# Interface edits in a nanobody against a cyanobacterial DUF309 protein

The nanobody covered a helical surface of a DUF309 domain-containing protein from Cyanophyceae, where a tryptophan and several aliphatic side chains lay among glutamines and charged residues. All structures and binding changes were computed rather than measured, with each outcome reflecting how a structure prediction model rated the variant's interface.

Target sequence: MPSSSFWQGVTQFNQQQFYDCHDTFEELWMEAPIYDRAFYQGLLQIAVGCYHLSNSNWRGAVILLGEGMGRLEKYEPFYYQVNVSQLLDESNQLLDQLKEIGEEEIINWVEHFQATSLPKIVTVKEENNDS

Starting nanobody sequence: QVQLQESGGGLVQPGGSLRLSCAASGSIISGFDVGWYRQAPGKQREPVAISFSEVFSMYAEPVKGRFTISRDNAQNKVYLQMNSLKPEDTAVYYCWLYDFDPEEESWGQGTQVTVSS

Folding the sequences together gives this model.
């Protein structure tokens, strides 16, 4: 059962407060049982990858997005009520865009990119309420 | 099977420095989490510093700003530079490697660090 700190980290992630999100998920990792560490690590690295992107650090963004996605693969499709597959799909779309533009274009790309291109942590229960 | 061998522990005065080294064999460390845990007398083993990649590391709060982890993937080694050592840093320090597929931890035998005047 995830803690209130976990949901705080999710909120920080979705509000694009990636530095605060990093601190929250780092603390969760330090206290987590071994089987949950890769989950928190994956979320943490995607958040830090997005932070590096906002600072025009192409290499840090590409490396951390890729590493974070790799950590999350075994938790697909859902874990702790998180739609992990959707997070991976959105993160992969971002990673593909970064690889396509390359390091030399990162500053111009960041100046014009849309915050809606950043991945979100989506919960699984929203779909059941639409009908 | 990954084997880990630590070196560099010893006796040091408060304020001094040590550099721990861990050599891995049986696999390359690239793609694994590697780092250091410690166990003080009468306490549980706790993480100290973990390198998740060449660009991402985490540190336990008591050592932030004083310890630096680094990895050398080409030489298959991980290091812990420990500066401004305090008596509270006295512990056995263990090299640690985590392989997430299959999920396995590997531990070194440990090296004693003693900070005393």
């Amino acid at each position: 059962m995830p803690s209130s700190s976990f949901w705080q980290g999710v909120t920080q992630f979705n509000q694009q407060q990636f530095y605060d999100c990093h601190d929250t998920f780092e603390e969760l990792w330090m206290e987590a049982p071994i089987y949950d560490r890769a989950f928190y690590q994956g979320l943490l690295q995607i958040a830090v990858g997005c932070y590096h992107l906002s600072n025009s650090n192409w290499r840090g963004a590409v490396i951390l997005l890729g590493e974070g996605m790799g950590r999350l693969e075994k938790y697909e499709p859902f874990y702790y009520q998180v739609n992990v597959s959707q997070l991976l799909d959105e993160s992969n779309q971002l990673l593909d865009q970064l690889k396509e533009i390359g390091e030399e274009e990162i500053i111009n790309w960041v100046e014009h990119f849309q915050a809606t291109s950043l991945p979100k942590i989506v919960t699984v229960k929203e779909e059941n309420n639409d009908s | 099977q990954v084997q880990l061998q630590e070196s560099g522990g010893g006796l040091v005065q408060p304020g001094g420095s040590l550099r721990l080294s861990c050599a891995a064999s049986g696999s390359i460390i690239s793609g694994f989490d590697v780092g250091w845990y410690r166990q003080a007398p009468g306490k549980q083993r706790e993480p100290v510093a973990i390198s998740f990649s060449e660009v991402f590391s985490m540190y336990a709060e008591p050592v932030k700003g004083r310890f630096t982890i680094s990895r050398d993937n080409a030489q298959n080694k991980v290091y812990l530079q420990m500066n401004s050592l305090k008596p509270e840093d006295t512990a056995v320090y263990y090299c640690w490697l985590y392989d997430f597929d299959p999920e396995e931890e590997s531990w070194g035998q440990g090296t004693q660090v003693t900070v005393s005047s």

Residues were numbered sequentially along each chain, without an antibody numbering scheme. Every edit was made to the nanobody, and each design was built from and compared with the baseline, the best design up to that point.

Design 1. Ser53His replaced a CDR2 serine that hydrogen-bonded to target Glu67. The edit was predicted to diminish binding greatly and was dropped. The nanobody could no longer be placed reliably on the target, perhaps because an imidazole ring did not fit where the small hydroxyl had.

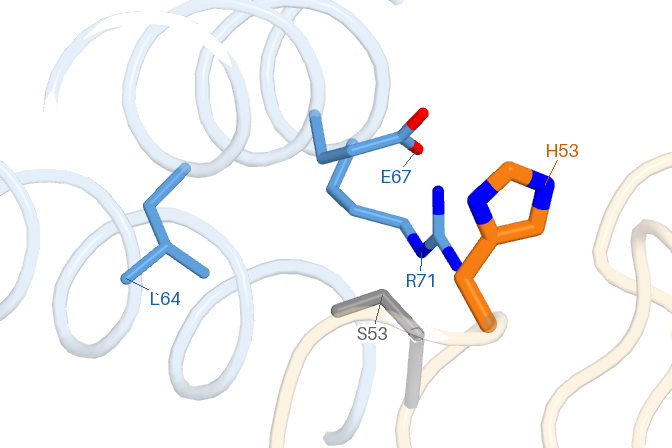
Ser53His, with the old side chain in gray, the new one in orange, and target Leu64, Glu67 and Arg71 in blue. The close-ups each come from a single predicted structure, whose polar contacts are dashed; the description keeps to bonds found in a majority of the models.

Design 2. Tyr59Ser changed a CDR2 residue that grazed target Glu26 and Met30, while Phe100Pro removed a CDR3 ring resting on target Arg71. Predicted binding was about the same, and the baseline stood. Ser59 remained peripheral and Pro100 made no consistent contact, suggesting that neither aromatic ring was essential in this setting.

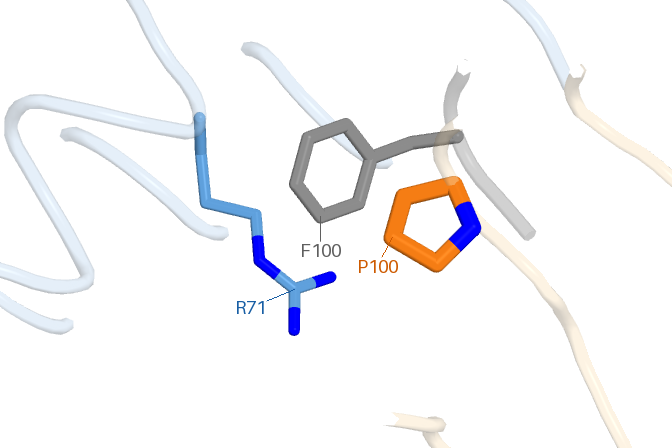
Phe100Pro beside target Arg71.

Design 3. Phe52Lys replaced a CDR2 ring lying against target Trp29 and Gln41, and Phe100Ala removed the ring on target Arg71. This design was expected to be a much weaker binder and was discarded. No reliable binding arrangement emerged. Burying a charge beside the tryptophan may have been costly, although the two edits were not separated.

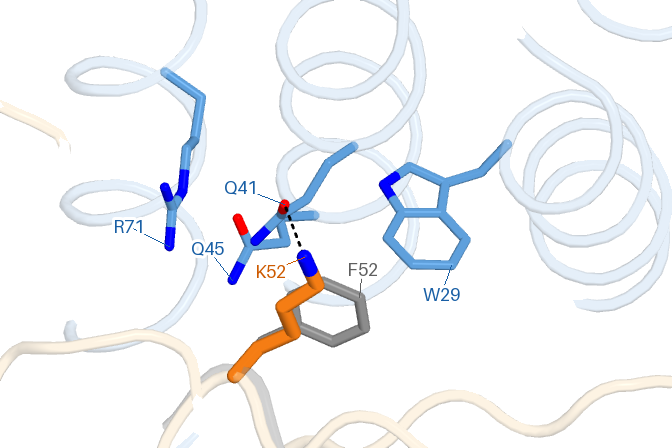
Phe52Lys with target Trp29, Gln41, Gln45 and Arg71.

Design 4. Phe52Leu and Phe56Tyr altered two CDR2 rings, the first against target Trp29 and Gln41, the second against target Leu44, Gln45, Val48 and Leu64. The pair was predicted to boost binding and was carried forward. Leu52 kept both partners. Tyr56 retained the aliphatic contacts, exchanged target Gln45 for His22 and Glu26, and hydrogen-bonded to that glutamate, while nanobody Met58 lost contact with target Leu44. A polar anchor beside a hydrophobic patch plausibly helped, but either edit could have contributed.

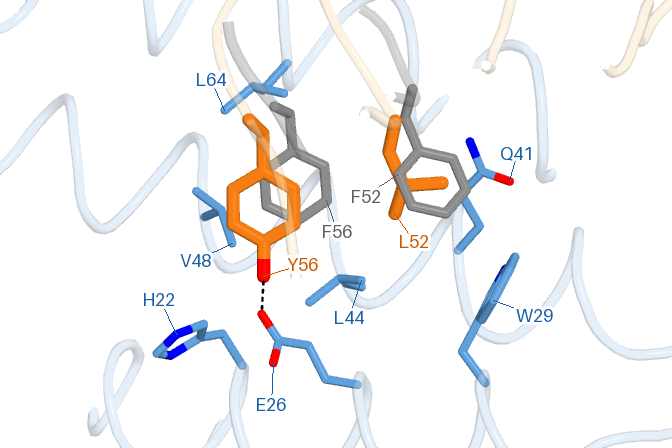
Phe56Tyr and Phe52Leu among target His22, Glu26, Trp29, Gln41, Leu44, Val48 and Leu64.

Design 5. Asp33Asn neutralized a CDR1 residue that formed a hydrogen bond with target Gln41 and a salt bridge with target Arg71. The edit was expected to enhance affinity and entered the baseline. Asn33 kept the hydrogen bond but lost the salt bridge, and nanobody Tyr56 no longer touched target His22. These losses did not explain the gain; possibly a neutral amide was cheaper to withdraw from water than a carboxylate.

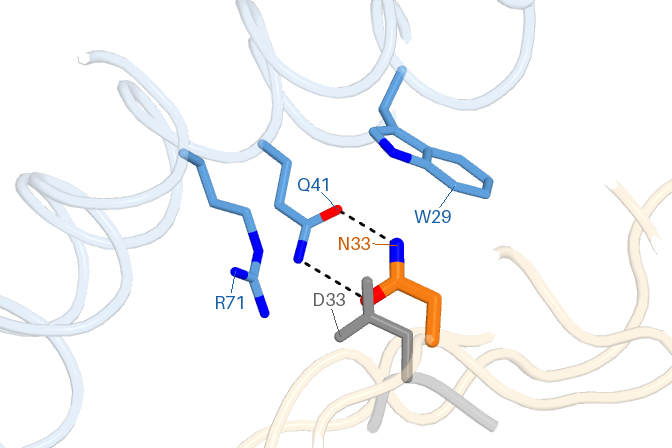
Asp33Asn near target Trp29, Gln41 and Arg71.

Design 6. Glu103Asp shortened a CDR3 side chain that formed a salt bridge with target Lys74. The design was predicted to bind about equally well and was not adopted. Asp103 preserved the bridge, and nanobody Phe100 gained contact with target Gln41. Either acid length apparently sufficed to reach the flexible lysine.

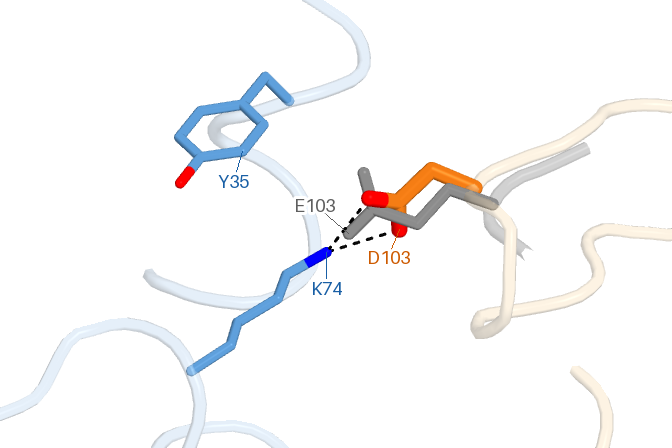
Glu103Asp with target Tyr35 and Lys74.

Design 7. Val55Trp enlarged a CDR2 residue that sat against target Ile63 and Leu64. Expected affinity hardly changed, so valine stayed. The tryptophan kept those contacts and extended to target Arg59 and Gly60, suggesting that covering more surface here was of little value in itself.

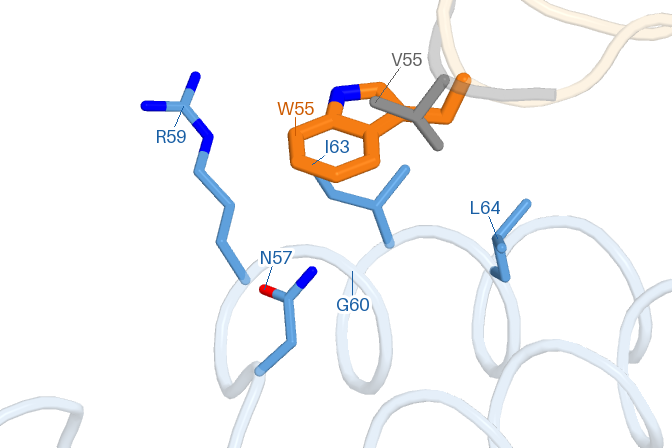
Val55Trp alongside target Asn57, Arg59, Gly60, Ile63 and Leu64.

Design 8. Gly31Pro in CDR1 was combined with Tyr98Phe and Glu103Asp in CDR3. The glycine had brushed target Arg71, the tyrosine had leaned on target Ile34, and the glutamate had paired with target Lys74. The combination was predicted to bind better and became the baseline. The Pro31 backbone hydrogen-bonded to target Arg71, Phe98 touched both Ile34 and Arg37 of the target, and Asp103 kept the salt bridge. Nanobody Phe100 again reached target Gln41. Because Glu103Asp alone had been neutral, the gain probably involved a stiffer CDR1, the added packing at position 98, or both.

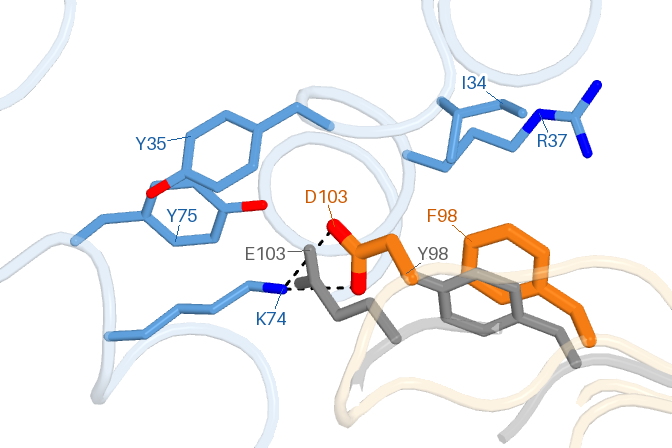
Glu103Asp and Tyr98Phe with target Ile34, Tyr35, Arg37, Lys74 and Tyr75.

Design 9. Val55Asn put an amide where valine had met target Ile63 and Leu64, and Phe100Pro replaced a ring that by now touched target Ala38, Gln41 and Arg71. The result was expected to be a stronger binder, and both edits were kept. Asn55 lay against target Ile63 and Glu67, hydrogen-bonding to the latter. Pro100 rested on target Arg71 and made a backbone hydrogen bond to target Lys74, while the nanobody Leu52 backbone gained one to target Gln41. These polar links may have accounted for the gain, but it could not be assigned to one edit.

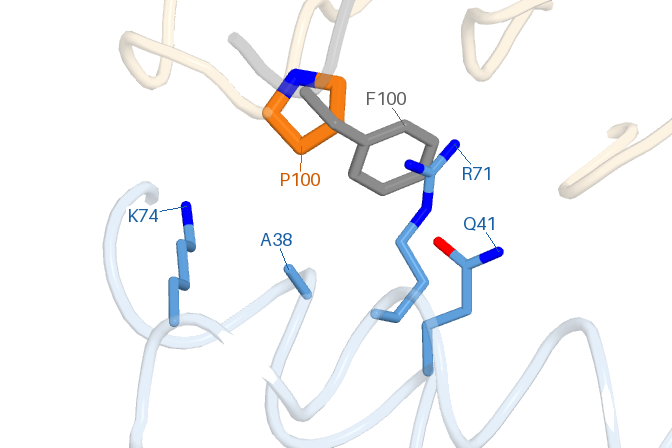
Phe100Pro among target Ala38, Gln41, Arg71 and Lys74.

Design 10. Pro100Glu and Glu105Tyr both changed CDR3. The proline had engaged target Arg71 and Lys74, and the glutamate had touched target Ile34 and formed a salt bridge with target Arg37. Together they were expected to reduce affinity sharply, and neither was retained. Glu100 formed a salt bridge with target Arg71 but lost the backbone bond to the lysine. Tyr105 stayed on target Ile34 with only a hydrogen bond to target Arg37, which nanobody Phe98 no longer touched. The new ion pair probably could not offset a looser loop or a poorer hold on that arginine.

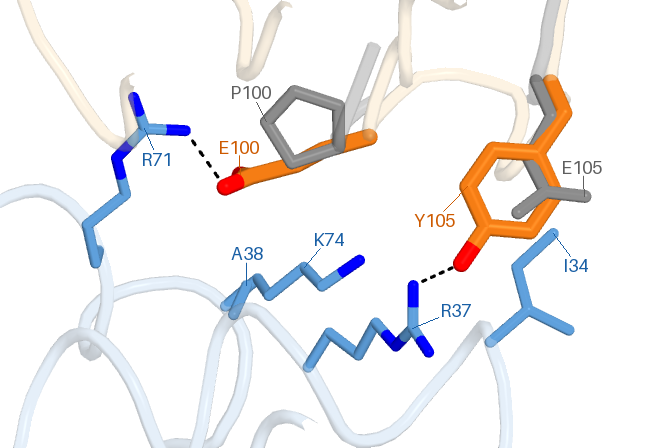
Pro100Glu and Glu105Tyr with target Ile34, Arg37, Ala38, Arg71 and Lys74.

Design 11. Tyr56Phe and Pro100Phe restored two starting residues. The tyrosine had hydrogen-bonded to target Glu26 from the aliphatic patch, and the proline had contacted target Arg71 and Lys74. The design was predicted to bind far worse and was set aside. Phe56 lay on target Leu44, Gln45, Val48 and Leu64, and Phe100 on target Ala38 and Arg71. The hydrogen bonds to target Glu26 and Lys74 disappeared, as did the packing of nanobody Asn55 against target Glu67. Nonpolar contact seemed a poor substitute for these interactions.

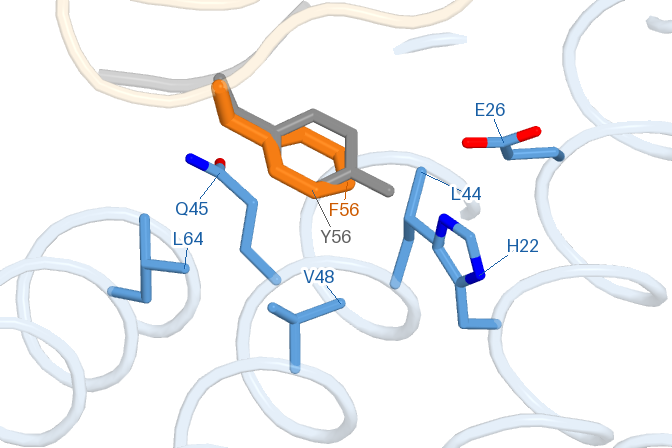
Tyr56Phe among target His22, Glu26, Leu44, Gln45, Val48 and Leu64.

Design 12. Asp101Asn and Pro102Glu altered two CDR3 residues with no persistent target contact. Binding was predicted to be essentially unchanged, and the baseline was kept. Asn101 only skimmed target Arg71 and Lys74, Glu102 found no stable partner, and nanobody Pro31 lost its backbone bond to the arginine. Both edited positions appeared to lie outside the main interface.

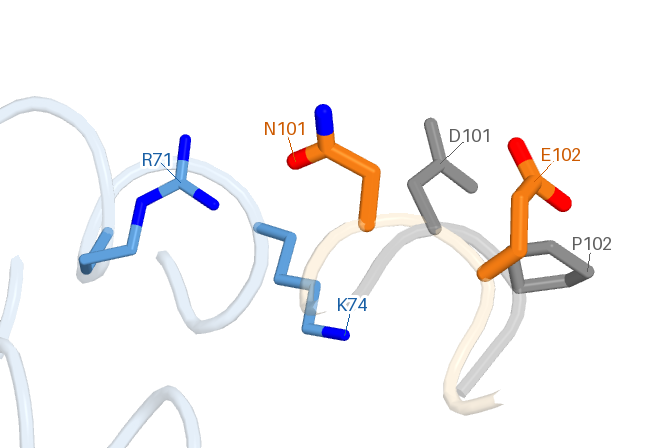
Asp101Asn and Pro102Glu with target Arg71 and Lys74.

Design 13. Leu52Ile changed a residue that lay against target Trp29 and Gln41, with a backbone hydrogen bond to the latter. Asp103Gly removed a side chain that touched target Tyr35 and paired with target Lys74. The edits were predicted to diminish binding substantially and were rejected. Ile52 kept the packing without the hydrogen bond, and Gly103 merely grazed target Ile34. The missing salt bridge, added loop flexibility and branching near the backbone at position 52 were all plausible causes.

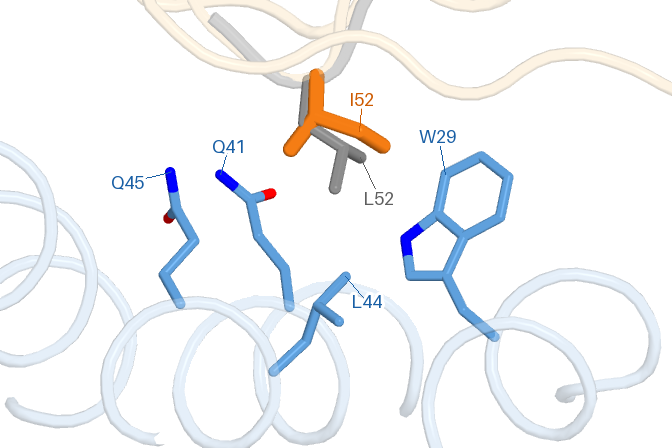
Leu52Ile beside target Trp29, Gln41, Leu44 and Gln45.

Design 14. Tyr59Ser, this time alone, trimmed a residue in marginal contact with target Met30. An equivalent binder was predicted, so tyrosine remained. Serine made the same faint contact, supporting the inference that this side chain contributed little.

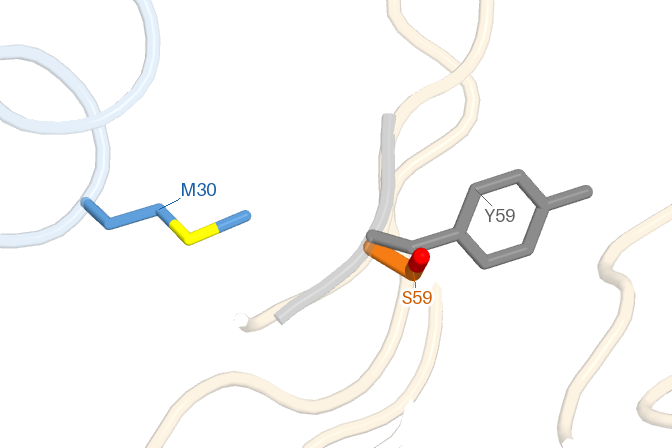
Tyr59Ser near target Met30.

Design 15. Asn33Arg replaced the amide bonded to target Gln41, and Phe98Tyr returned a hydroxyl to the ring against target Ile34 and Arg37. A far weaker binder was expected, and the baseline held. The modelled complex was too uncertain for contacts to be assigned. Earlier designs had accommodated Tyr98, so crowding or repulsion between nanobody Arg33 and target Arg71 seemed the likelier cause, though that edit was not tested alone.

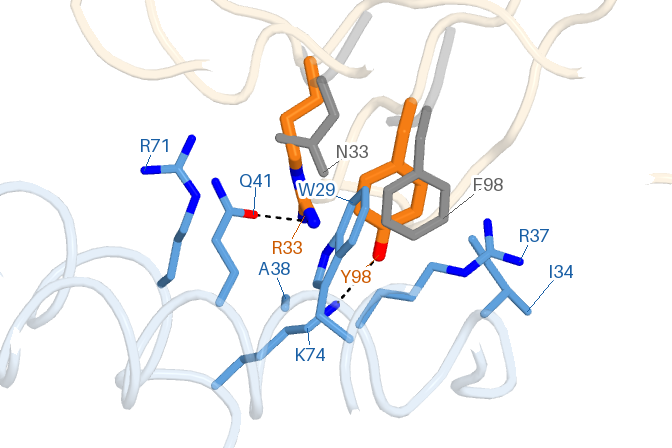
Asn33Arg and Phe98Tyr with target residues including Trp29, Ile34, Arg37, Gln41 and Arg71.

Design 16. Leu52Met lengthened the side chain against target Trp29 and Gln41, and Phe98His made the ring against target Ile34 and Arg37 smaller and more polar. The pair was expected to reduce affinity greatly and was not kept. Met52 additionally reached target Leu44 but lost the backbone bond to target Gln41. His98 retained only target Ile34, and nanobody Asn55 lost its packing against target Glu67, although nanobody Asp103 gained contact with the isoleucine. The losses across both loops presumably outweighed the additions.

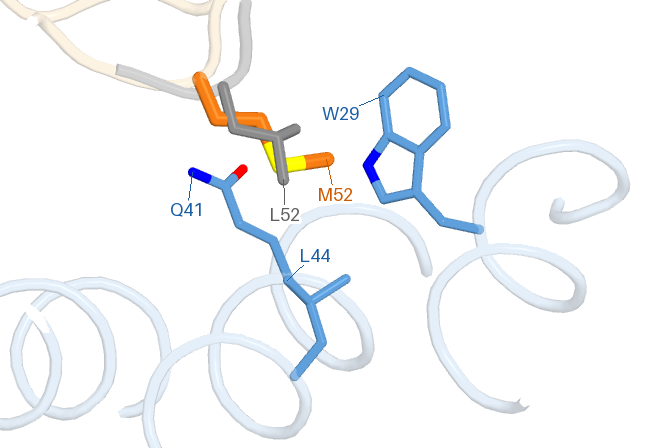
Leu52Met with target Trp29, Gln41 and Leu44.

Design 9 was the best overall and was predicted to bind far better than the starting nanobody, with a confidently modelled interface. It carried Gly31Pro, Asp33Asn, Phe52Leu, Val55Asn, Phe56Tyr, Tyr98Phe, Phe100Pro and Glu103Asp.

Final nanobody sequence: QVQLQESGGGLVQPGGSLRLSCAASGSIISPFNVGWYRQAPGKQREPVAISLSENYSMYAEPVKGRFTISRDNAQNKVYLQMNSLKPEDTAVYYCWLFDPDPDEESWGQGTQVTVSS

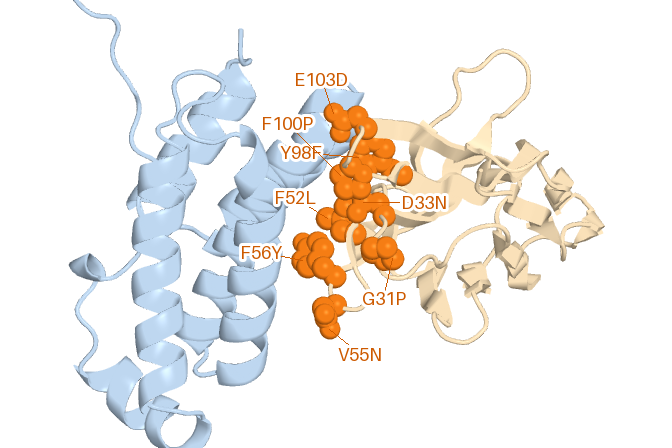
The whole final complex, with the target in pale blue, the nanobody in pale orange, and side chains that differ from the start as orange spheres.

Against this target, the predictions favored hydrophobic packing bordered by hydrogen bonds. In CDR2, that meant leucine at 52 against target Trp29 and Gln41, and tyrosine at 56, with its ring on target Leu44, Val48 and Leu64 and a hydrogen bond to target Glu26. Small polar residues, serine at 53 and asparagine at 55, engaged target Glu67. In CDR1, a neutral amide at 33 facing target Gln41 gave the only predicted gain traced to a single edit, and proline at 31 offered a backbone bond to target Arg71. The favored CDR3 had phenylalanine at 98 on target Ile34 and Arg37, proline at 100 beside target Arg71 and Lys74, and acids at 103 and 105 paired with target Lys74 and Arg37, respectively. Nanobody Tyr37, Pro47, Ile50, Met58 and Trp96 also made contacts but were never varied.

Edits at nanobody positions 59, 101 and 102, and extra bulk at 55, made little predicted difference. The predictions disfavored histidine at 53 and, on the less certain evidence of paired edits, positive charge at 33 or 52, isoleucine or methionine at 52, histidine at 98, and loss of the Tyr56 hydroxyl, the proline at 100 or the acids at 103 and 105.